# Nanobody designs against a relaxase/mobilization nuclease domain-containing protein

Target, a relaxase/mobilization nuclease domain-containing protein from Gammaproteobacteria: MDYLLNKPDDTAQILQGDPRLSQSIADSLYFNNTYTAGCLSFEESDLPEIQKREIMARFEKAMFAGLEPEQYNIAWVQHTDKGRLELNFVIPNVEMTSGKRLQP

Starting nanobody, numbered sequentially from its first residue: QVQLQESGGGLVQAGGSLRLSCAASGNTFSDNLVGWYRQAPGKEREFVAGIVDDLKAYADSVKGRFTISRDNAKNTVYLQMNSLKPEDTAVYYCAAGRAFIRMDYWGQGTQVTVSS

Co-folded model of the target and the binder:
């Protein structure tokens, strides 16, 4: 799972969380489909940092509605290698306080 | 209550395209998060794409190839699938709800089969 940080031209930037921790959490799980990885795609080449934080928070609210922050783990990595902003996320598919599966 | 009906699945050759539709009856999509999920035989269901207001999210496996869109006037959400690969073969489900980890309404699914 050397997914988000292994870019050939160093265009990846960690915005929030710790992707190596998220990978370690997912690697510790004994069930199938241990993580969810995806991105938010934008037409803009960049956005103000405050706006990115608000967008990430809105998405986390939509993803994890009803959960407290201690119950999930997520990391965010920005990619710009295609000339457009991508906000990439990785989510271990586990509820952190119970160790139970957390996915649709 | 919302009832969801997927359509547009079928058999397609690798490199081809399909457009899936999800029509809602009863309530509208405007009050719910909408997502596409898929499940291949013997595998767990996985997230494919979703809409949160104006934000469009994609799983890594489909980004750049799939596009989600919504037509509120028709109460319909679409998934445009381009550059299809055999590993995209699955039953595709439309879902709506208040959280992507816990969707409240699910369609019956539509089969997509990508031959090599």
């Amino acid at each position: 799972m050397d997914y988000l940080l292994n870019k050939p031209d160093d265009t990846a930037q960690i915005l929030q969380g710790d992707p190596r921790l998220s990978q370690s959490i997912a690697d510790s799980l004994y069930f199938n489909n241990t993580y969810t990885a995806g991105c938010l795609s934008f037409e803009e080449s960049d956005l103000p940092e405050i706006q990115k934080r608000e967008i990430m928070a809105r998405f986390e609210k939509a993803m994890f509605a009803g959960l407290e922050p201690e119950q999930y783990n997520i990391a965010w990595v920005q990619h710009t290698d295609k000339g457009r902003l991508e906000l990439n996320f990785v989510i271990p598919n586990v509820e952190m306080t119970s160790g139970k599966r957390l996915q649709p | 209550q919302v009832q969801l009906q997927e359509s547009g699945g079928g058999l397609v050759q690798a490199g081809g395209s399909l457009r899936l539709s999800c029509a809602a009856s009863g309530n509208t999509f405007s009050d719910n998060l909408v997502g596409w999920y898929r499940q291949a035989p013997g595998k767990e269901r996985e997230f494919v794409a979703g809409i949160v207001d104006d934000l469009k999210a994609y799983a890594d496996s489909v980004k750049g190839r799939f596009t989600i869109s919504r037509d509120n006037a028709k109460n319909t959400v679409y998934l445009q699938m381009n550059s299809l690969k055999p590993e995209d073969t699955a039953v595709y489900y439309c879902a709506a709800g208040r959280a992507f980890i816990r969707m409240d309404y699910w369609g019956q699914g539509t089969q997509v089969t990508v031959s090599s």

Structures, contacts and outcomes here are all computed by modelling, not measured in an assay, so whether any of these designs really binds is unknown.

## L55→W + A57→L + A59→S

This design makes three swaps in CDR2. In the starting nanobody, L55 packs against the target's F42, I55 and R58, A57 sits on the target's F59, and A59 only grazes A37 and G38. The swaps put a large aromatic ring at 55, a bulkier aliphatic chain at 57 and a small polar group at 59.

Together they are predicted to destabilize the complex strongly, and the starting nanobody remains the running best. The model does not settle on a reliable placement for the variant, so its new contacts cannot be read. One possible reason is the bulk added at 55 and 57, where the binder already lies against the target, but the three swaps are not separated here.

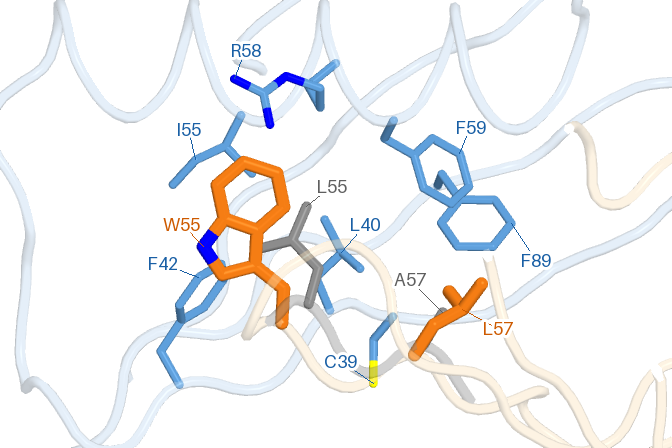
L55→W and A57→L beside the target's F42, I55, R58 and F59, with the old side chain in gray, the new one in orange and the target's residues in blue. The close-ups each come from a single predicted structure, whose polar contacts are dashed; some don't hold up in repeat predictions, and the text doesn't count them.

## L33→A + K56→T

One swap falls in CDR1 and one in CDR2. L33 packs on the target's A62, a helical residue. K56 forms a backbone-to-backbone hydrogen bond with S41 on a target strand. Alanine shortens the first side chain, and threonine replaces a long, positively charged chain with a short, neutral one.

The pair is predicted to be damaging, though not drastically so, and neither swap is carried forward. A33 no longer holds a steady contact with the target, and T56 makes only marginal contact around C39, L40 and S41. Elsewhere, the binder's E44 gains a hydrogen bond to N33, and its L55 reaches F59. Those gains do not appear to make up for the losses, perhaps because alanine is too short to keep the nonpolar contact with A62. The share owed to each swap is unknown.

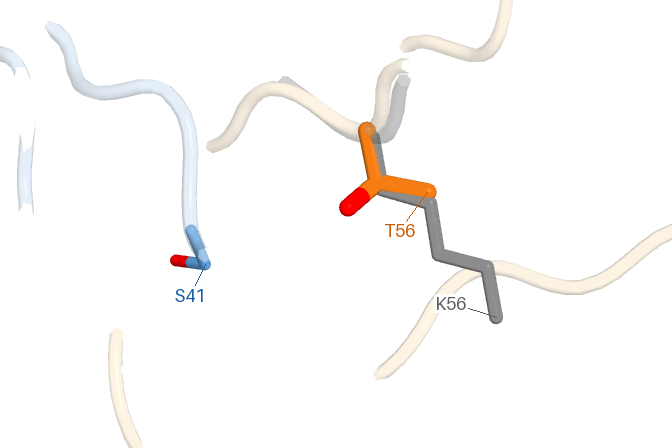
K56→T beside the target's S41.

## A57→M

This design changes only A57, the small CDR2 residue that packs on the target's F59. Methionine is also nonpolar, but much longer.

The swap is predicted to destabilize the complex strongly, and A57 stays. No dependable pose emerges from the model, so there are no new contacts to compare. Because the swap stands alone, the loss can be assigned to this position. The likely reason is size, since methionine keeps the nonpolar character of alanine but needs more room beside F59.

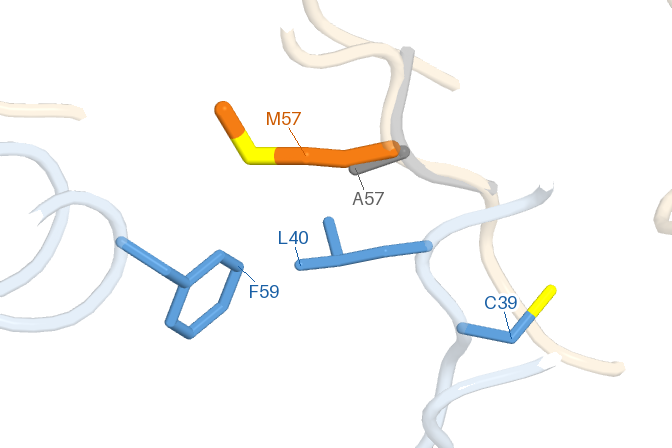
A57→M beside the target's C39, L40 and F59.

## D53→T

D53, in CDR2, forms a salt bridge with the target's R58. Threonine can still take part in hydrogen bonds, but it carries no negative charge.

This single swap is predicted to be severely damaging, and the running best is unchanged. The variant has no trustworthy placement against the target. The probable cause is the lost charge: threonine cannot form a salt bridge with an arginine. The neighboring D54, which also pairs with R58 in this background, does not appear to compensate.

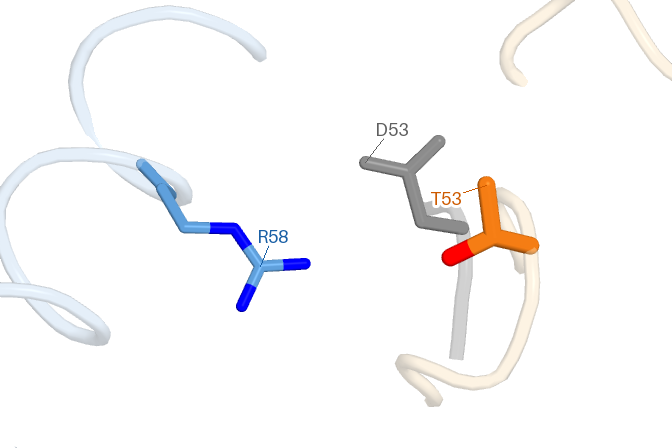
D53→T beside the target's R58, with the variant laid onto the earlier design's pose.

## Y58→L + R98→E

Y58, at the end of CDR2, forms a backbone-to-backbone hydrogen bond with the target's C39. R98, in CDR3, only skims A62 and A65. Leucine removes the aromatic ring and hydroxyl at 58, while glutamate reverses the charge at 98.

The pair is predicted to stabilize the complex, and both swaps carry forward into a new running best. L58 keeps the backbone bond to C39, and E98 touches A62 and A65 as lightly as R98 did. The listed contacts therefore do not explain the gain, nor do they show which swap supplies it. They do show that the bond at 58 does not depend on tyrosine's side chain.

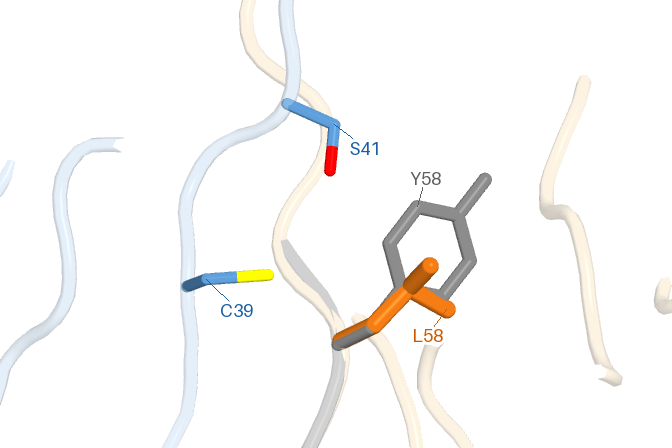
Y58→L beside the target's C39 and S41.

## M103→P

M103 lies in CDR3 and has no steady contact with the target. Proline replaces its flexible side chain with a compact ring that restricts the backbone.

The swap is predicted to be advantageous, and P103 joins L58 and E98 in the running best. The new residue brushes the target's P104. Nearby, the binder's L55 gains F59 but gives up F42, and I101 lets go of L67. This direct contact is too slight to account for the improvement convincingly. A more restrained CDR3 loop is a possible reason, though the contacts do not demonstrate it.

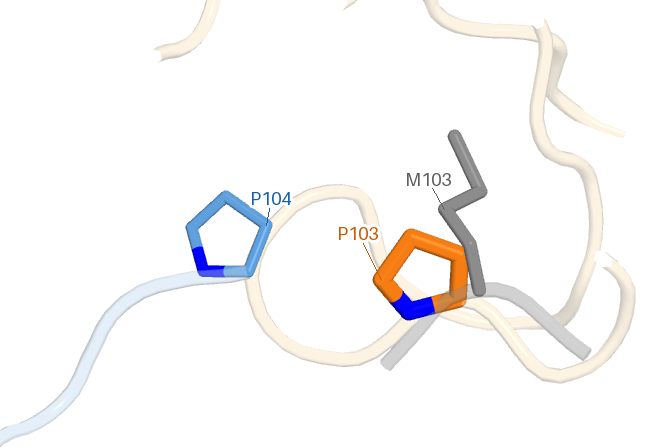
M103→P beside the target's P104.

## L55→V + A99→P

In the running best, L55 packs on the target's I55, R58 and F59, while A99 in CDR3 packs on A65. Valine is a shorter aliphatic residue, and proline constrains the backbone at 99.

This combination is predicted to be strongly destabilizing, and neither swap is kept. The model offers no firm pose. Valine may reach less of the surface that leucine covers, but the proline at 99 could equally be responsible, and the design cannot tell them apart.

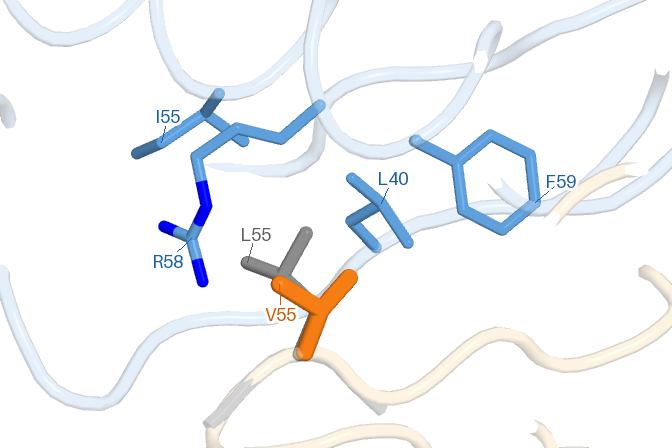
L55→V beside the target's L40, I55, R58 and F59, with the variant laid onto the earlier design's pose.

## A57→Y + A99→Q

Both swaps replace small alanines with larger side chains. A57 packs on the target's F59 from CDR2, and A99 packs on A65 from CDR3. Tyrosine brings an aromatic ring with a hydroxyl, and glutamine brings a polar amide.

The outcome is predicted to be heavily damaging, and both alanines remain. The modelled placement is too uncertain to yield contacts. Added size at 57 is a reasonable suspect, since methionine alone also fares badly there, but a contribution from glutamine at 99 cannot be excluded.

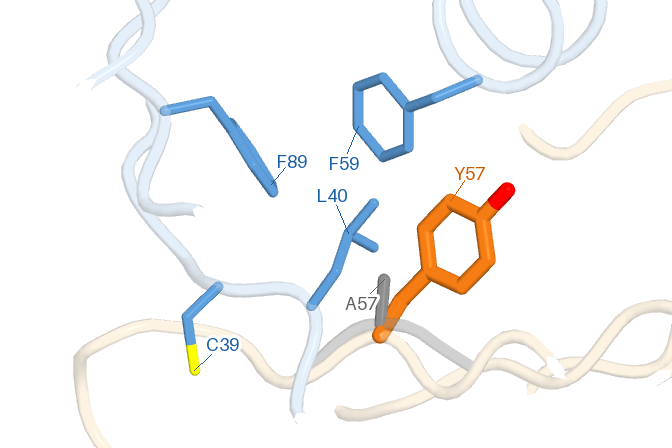
A57→Y beside the target's C39, L40, F59 and F89.

## F29→L

F29 is a CDR1 residue with no steady contact with the target. Leucine keeps the position nonpolar but removes the aromatic ring.

The swap is predicted to be tolerated, with essentially no change, and F29 is retained. L29 makes no steady contact either. That fits the neutral result: the residue appears to lie outside the working interface, and its nonpolar character is preserved.

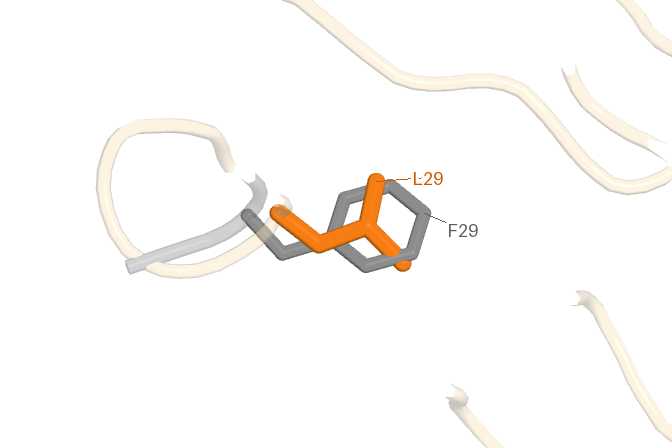
F29→L, with no target residue close enough to be drawn.

## R102→P + P103→L

These neighbors sit in CDR3. R102 lightly touches the target's L67 and L102, and P103 brushes P104. The design places proline at 102 and replaces the proline at 103 with leucine.

The pair is predicted to destabilize the complex strongly, so R102 and P103 stay. The variant's pose is not reliable enough to describe. Moving the backbone restriction from 103 to 102 may disturb the loop, but the loss cannot be assigned to either swap.

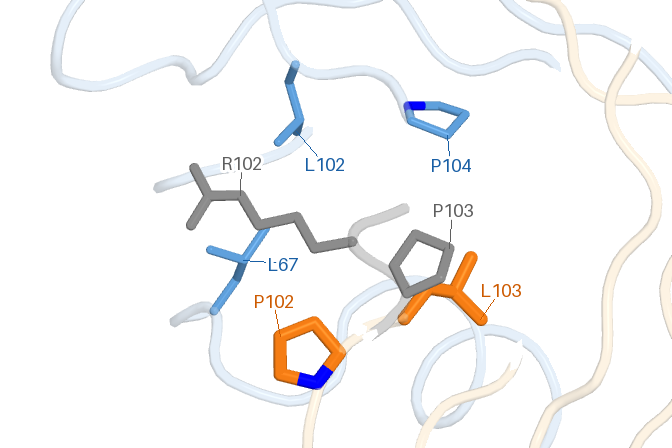
R102→P and P103→L beside the target's L67, L102 and P104, with the variant laid onto the earlier design's pose.

## D53→Q + L55→F

Two CDR2 residues change. D53 holds its salt bridge with the target's R58, and L55 packs on I55, R58 and F59. Glutamine is polar but uncharged, while phenylalanine is a larger, aromatic replacement for leucine.

This design is predicted to be severely destabilized, and the running best stands. Again the model finds no secure placement. Glutamine cannot form the salt bridge with R58, which is a likely contributor given the result for threonine at 53. Phenylalanine's own effect stays hidden.

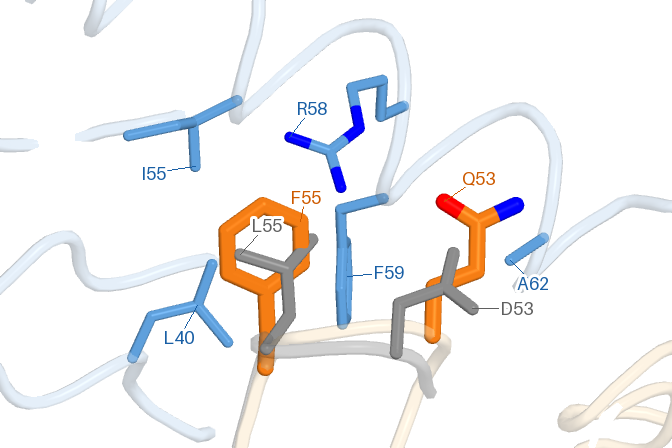
L55→F and D53→Q beside the target's L40, I55, R58, F59 and A62.

## L58→Y + I101→F

The first swap restores the starting residue at 58, where L58 has its backbone bond to the target's C39. In CDR3, I101 forms a backbone-to-backbone hydrogen bond with M63 and packs on M63, F64, L102 and Q103. Phenylalanine is larger and aromatic.

Together the swaps are predicted to be damaging, to a moderate degree, and L58 and I101 remain. Y58 keeps the C39 bond and also packs on S41, while K56 regains a backbone bond there. F101 spreads further, adding I91 and P104, but its backbone bond to M63 is gone. F100 also stops packing on A62. Wider side-chain contact may not repay the lost backbone bond, although the return to Y58 could contribute too.

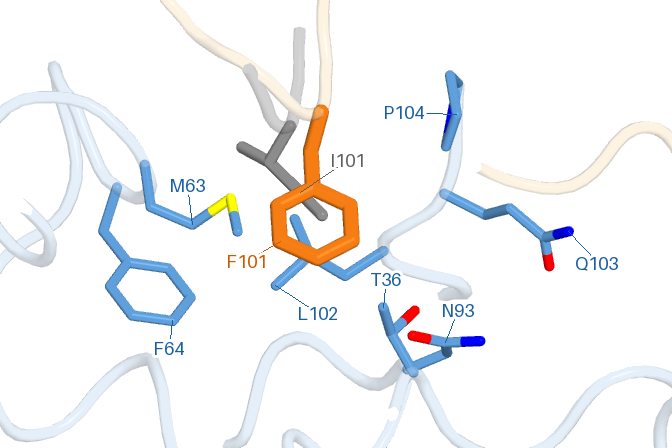
I101→F beside the target's M63, F64, L102, Q103 and P104.

## D54→N + L55→V + A99→L

D54, in CDR2, shares the target's R58 with D53 through a salt bridge. L55 packs on I55, R58 and F59, and A99 packs on A65. Asparagine removes a charge, valine shortens an aliphatic chain, and leucine enlarges the CDR3 contact.

The trio is predicted to be strongly damaging, and none of it is adopted. No convincing pose is available. The design loses a charge at 54, reach at 55 and compactness at 99 all at once, so no single cause can be named.

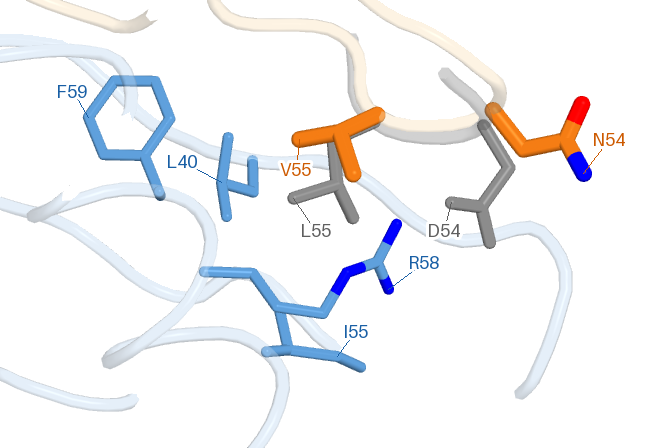
L55→V and D54→N beside the target's L40, I55, R58 and F59, with the variant laid onto the earlier design's pose.

## D53→T on the L58, E98 and P103 background

The same threonine swap is now made on the updated running best. D53 still forms its salt bridge with the target's R58.

The change is again predicted to destabilize the complex strongly, and D53 stays. As before, the variant has no dependable placement. Agreement between two backgrounds strengthens the inference that the negative charge matters here, and D54 is still present as a possible partner for R58.

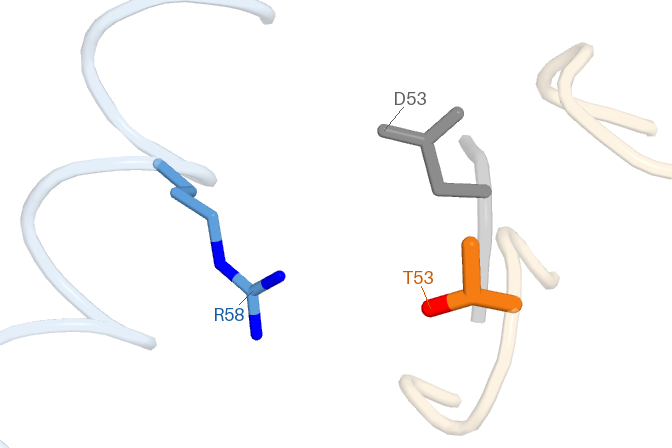
D53→T beside the target's R58.

## A57→Q

A57 still packs on the target's F59. Glutamine is longer than alanine and ends in a polar amide.

Made alone, this swap is predicted to be severely damaging, and the alanine is kept. The model gives no clear view of the new contacts. Size is again a sufficient explanation, while placing a polar group beside an aromatic residue may add to the cost.

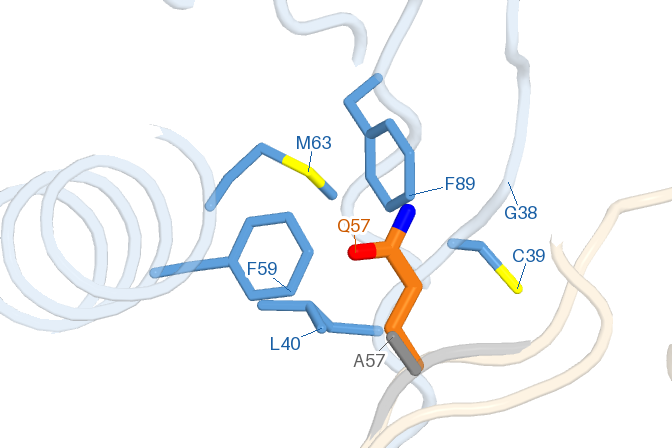
A57→Q beside the target's G38, C39, L40, F59 and F89, with the variant laid onto the earlier design's pose.

## A57→S + L58→V + I101→L

Here the changes are modest in size. A57 packs on the target's F59, L58 bonds through its backbone to C39, and I101 combines a backbone bond to M63 with packing on M63, F64, L102 and Q103. Serine adds a hydroxyl, valine shortens leucine, and leucine changes the shape of isoleucine.

The combination is predicted to be strongly destabilizing, and all three original residues remain. The variant lacks a stable modelled pose. Nothing in the contacts singles out a cause, so this result cannot show that serine at 57 is unacceptable by itself.

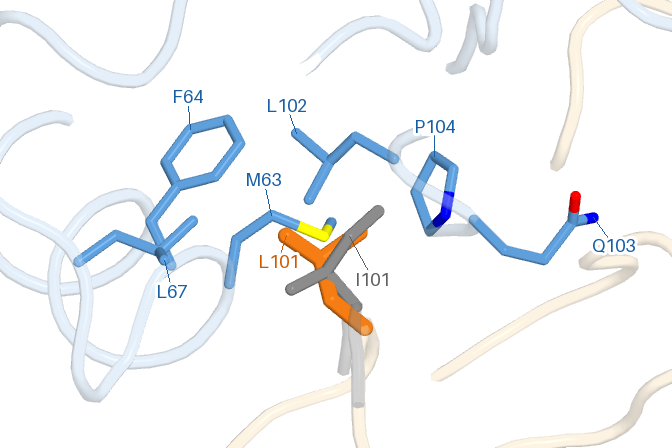
I101→L beside the target's M63, F64, L67, L102, Q103 and P104.

## L33→P + D54→L + F100→L

The swaps span all three CDRs. L33 packs on the target's A62, and D54 forms a salt bridge with R58. F100 packs on F59, A62 and M63, with a backbone-to-backbone hydrogen bond to A62.

The trio is predicted to stabilize the complex, and P33, L54 and L100 all enter the running best. P33 still packs on A62. L54 has no steady target contact, while L100 keeps the backbone bond to A62 and its packing on M63. Elsewhere, A57 gains F89 and E44 gains a hydrogen bond to Q103, although R45 loses its backbone bond to Q103. D53 still pairs with R58, which may be why the second acid can be spared. The source of the gain among the three swaps is unresolved.

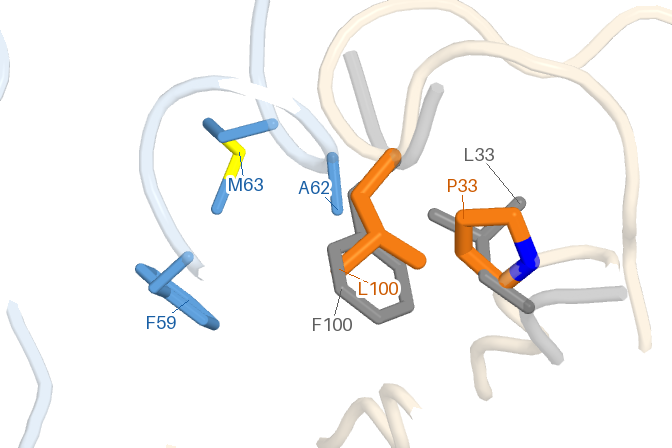
F100→L and L33→P beside the target's F59, A62 and M63.

## L100→Y

L100, in CDR3, bonds through its backbone to the target's A62 and packs on M63. Tyrosine adds an aromatic ring and a hydroxyl.

This single swap is predicted to be highly damaging, and L100 stays. There is no reliable pose to compare. Since phenylalanine was accommodated here in earlier backgrounds, the ring alone is a weak explanation. The added polar hydroxyl near nonpolar A62 and M63 is a more likely one.

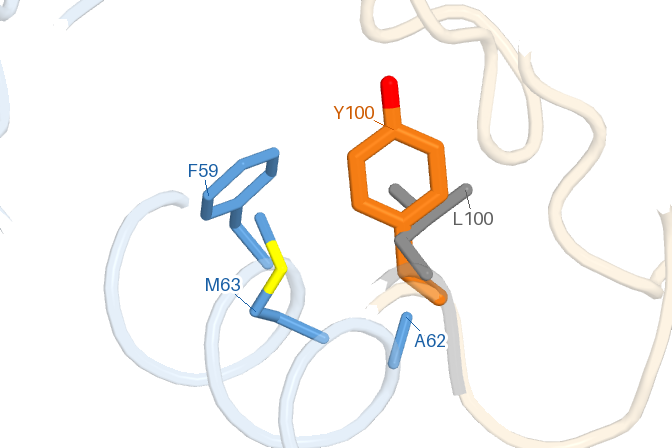
L100→Y beside the target's F59, A62 and M63.

## A57→L on the P33, L54 and L100 background

A57 now packs on both F59 and F89 of the target. Leucine is nonpolar too, but larger.

The swap is predicted to destabilize the complex strongly, and alanine is retained. No settled arrangement is modelled for the variant. As with methionine, nonpolar character is preserved while size increases, so limited space remains the simplest inference.

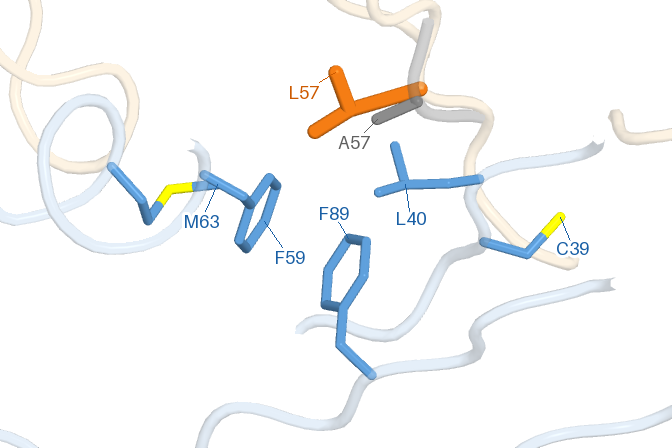
A57→L beside the target's C39, L40, F59, M63 and F89.

## The overall best design

The overall best is the running best with P33, L54, L58, E98, L100 and P103. It is predicted to be a large improvement over the starting nanobody.

Final nanobody: QVQLQESGGGLVQAGGSLRLSCAASGNTFSDNPVGWYRQAPGKEREFVAGIVDLLKALADSVKGRFTISRDNAKNTVYLQMNSLKPEDTAVYYCAAGEALIRPDYWGQGTQVTVSS

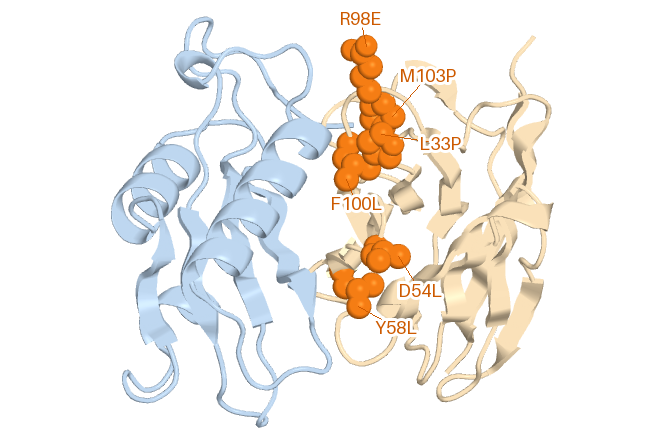
The whole final complex, with the target in pale blue, the binder in pale orange and the side chains that differ from the start shown as orange spheres.

## What this target wants from a binder

The predictions favor a small residue at binder position 57, against the target's F59 and F89. Leucine, methionine and glutamine each fail there alone, so larger side chains are best avoided. Serine remains unresolved because it was tried only in company.

They also favor a negative charge at 53 to pair with the target's R58. Threonine fails there in two backgrounds, whereas position 54 can lose its acid in a favorable combination.

The CDR3 contact with A62 and M63 appears to want nonpolar side chains at 100 and 101, supported by backbone hydrogen bonds. Leucine suits 100 and tyrosine does not. Isoleucine is the safest choice at 101, though its alternatives were never tested alone. At 33, leucine and proline both reach A62, while alanine loses that contact in a less favorable pair.

Leucine at 55 and alanine at 99 are sensible to keep, but evidence against their replacements always comes from combined swaps. Proline at 103 is favored on its own. Leucine at 58 and glutamate at 98 are favored only as a pair, and the contacts do not reveal why.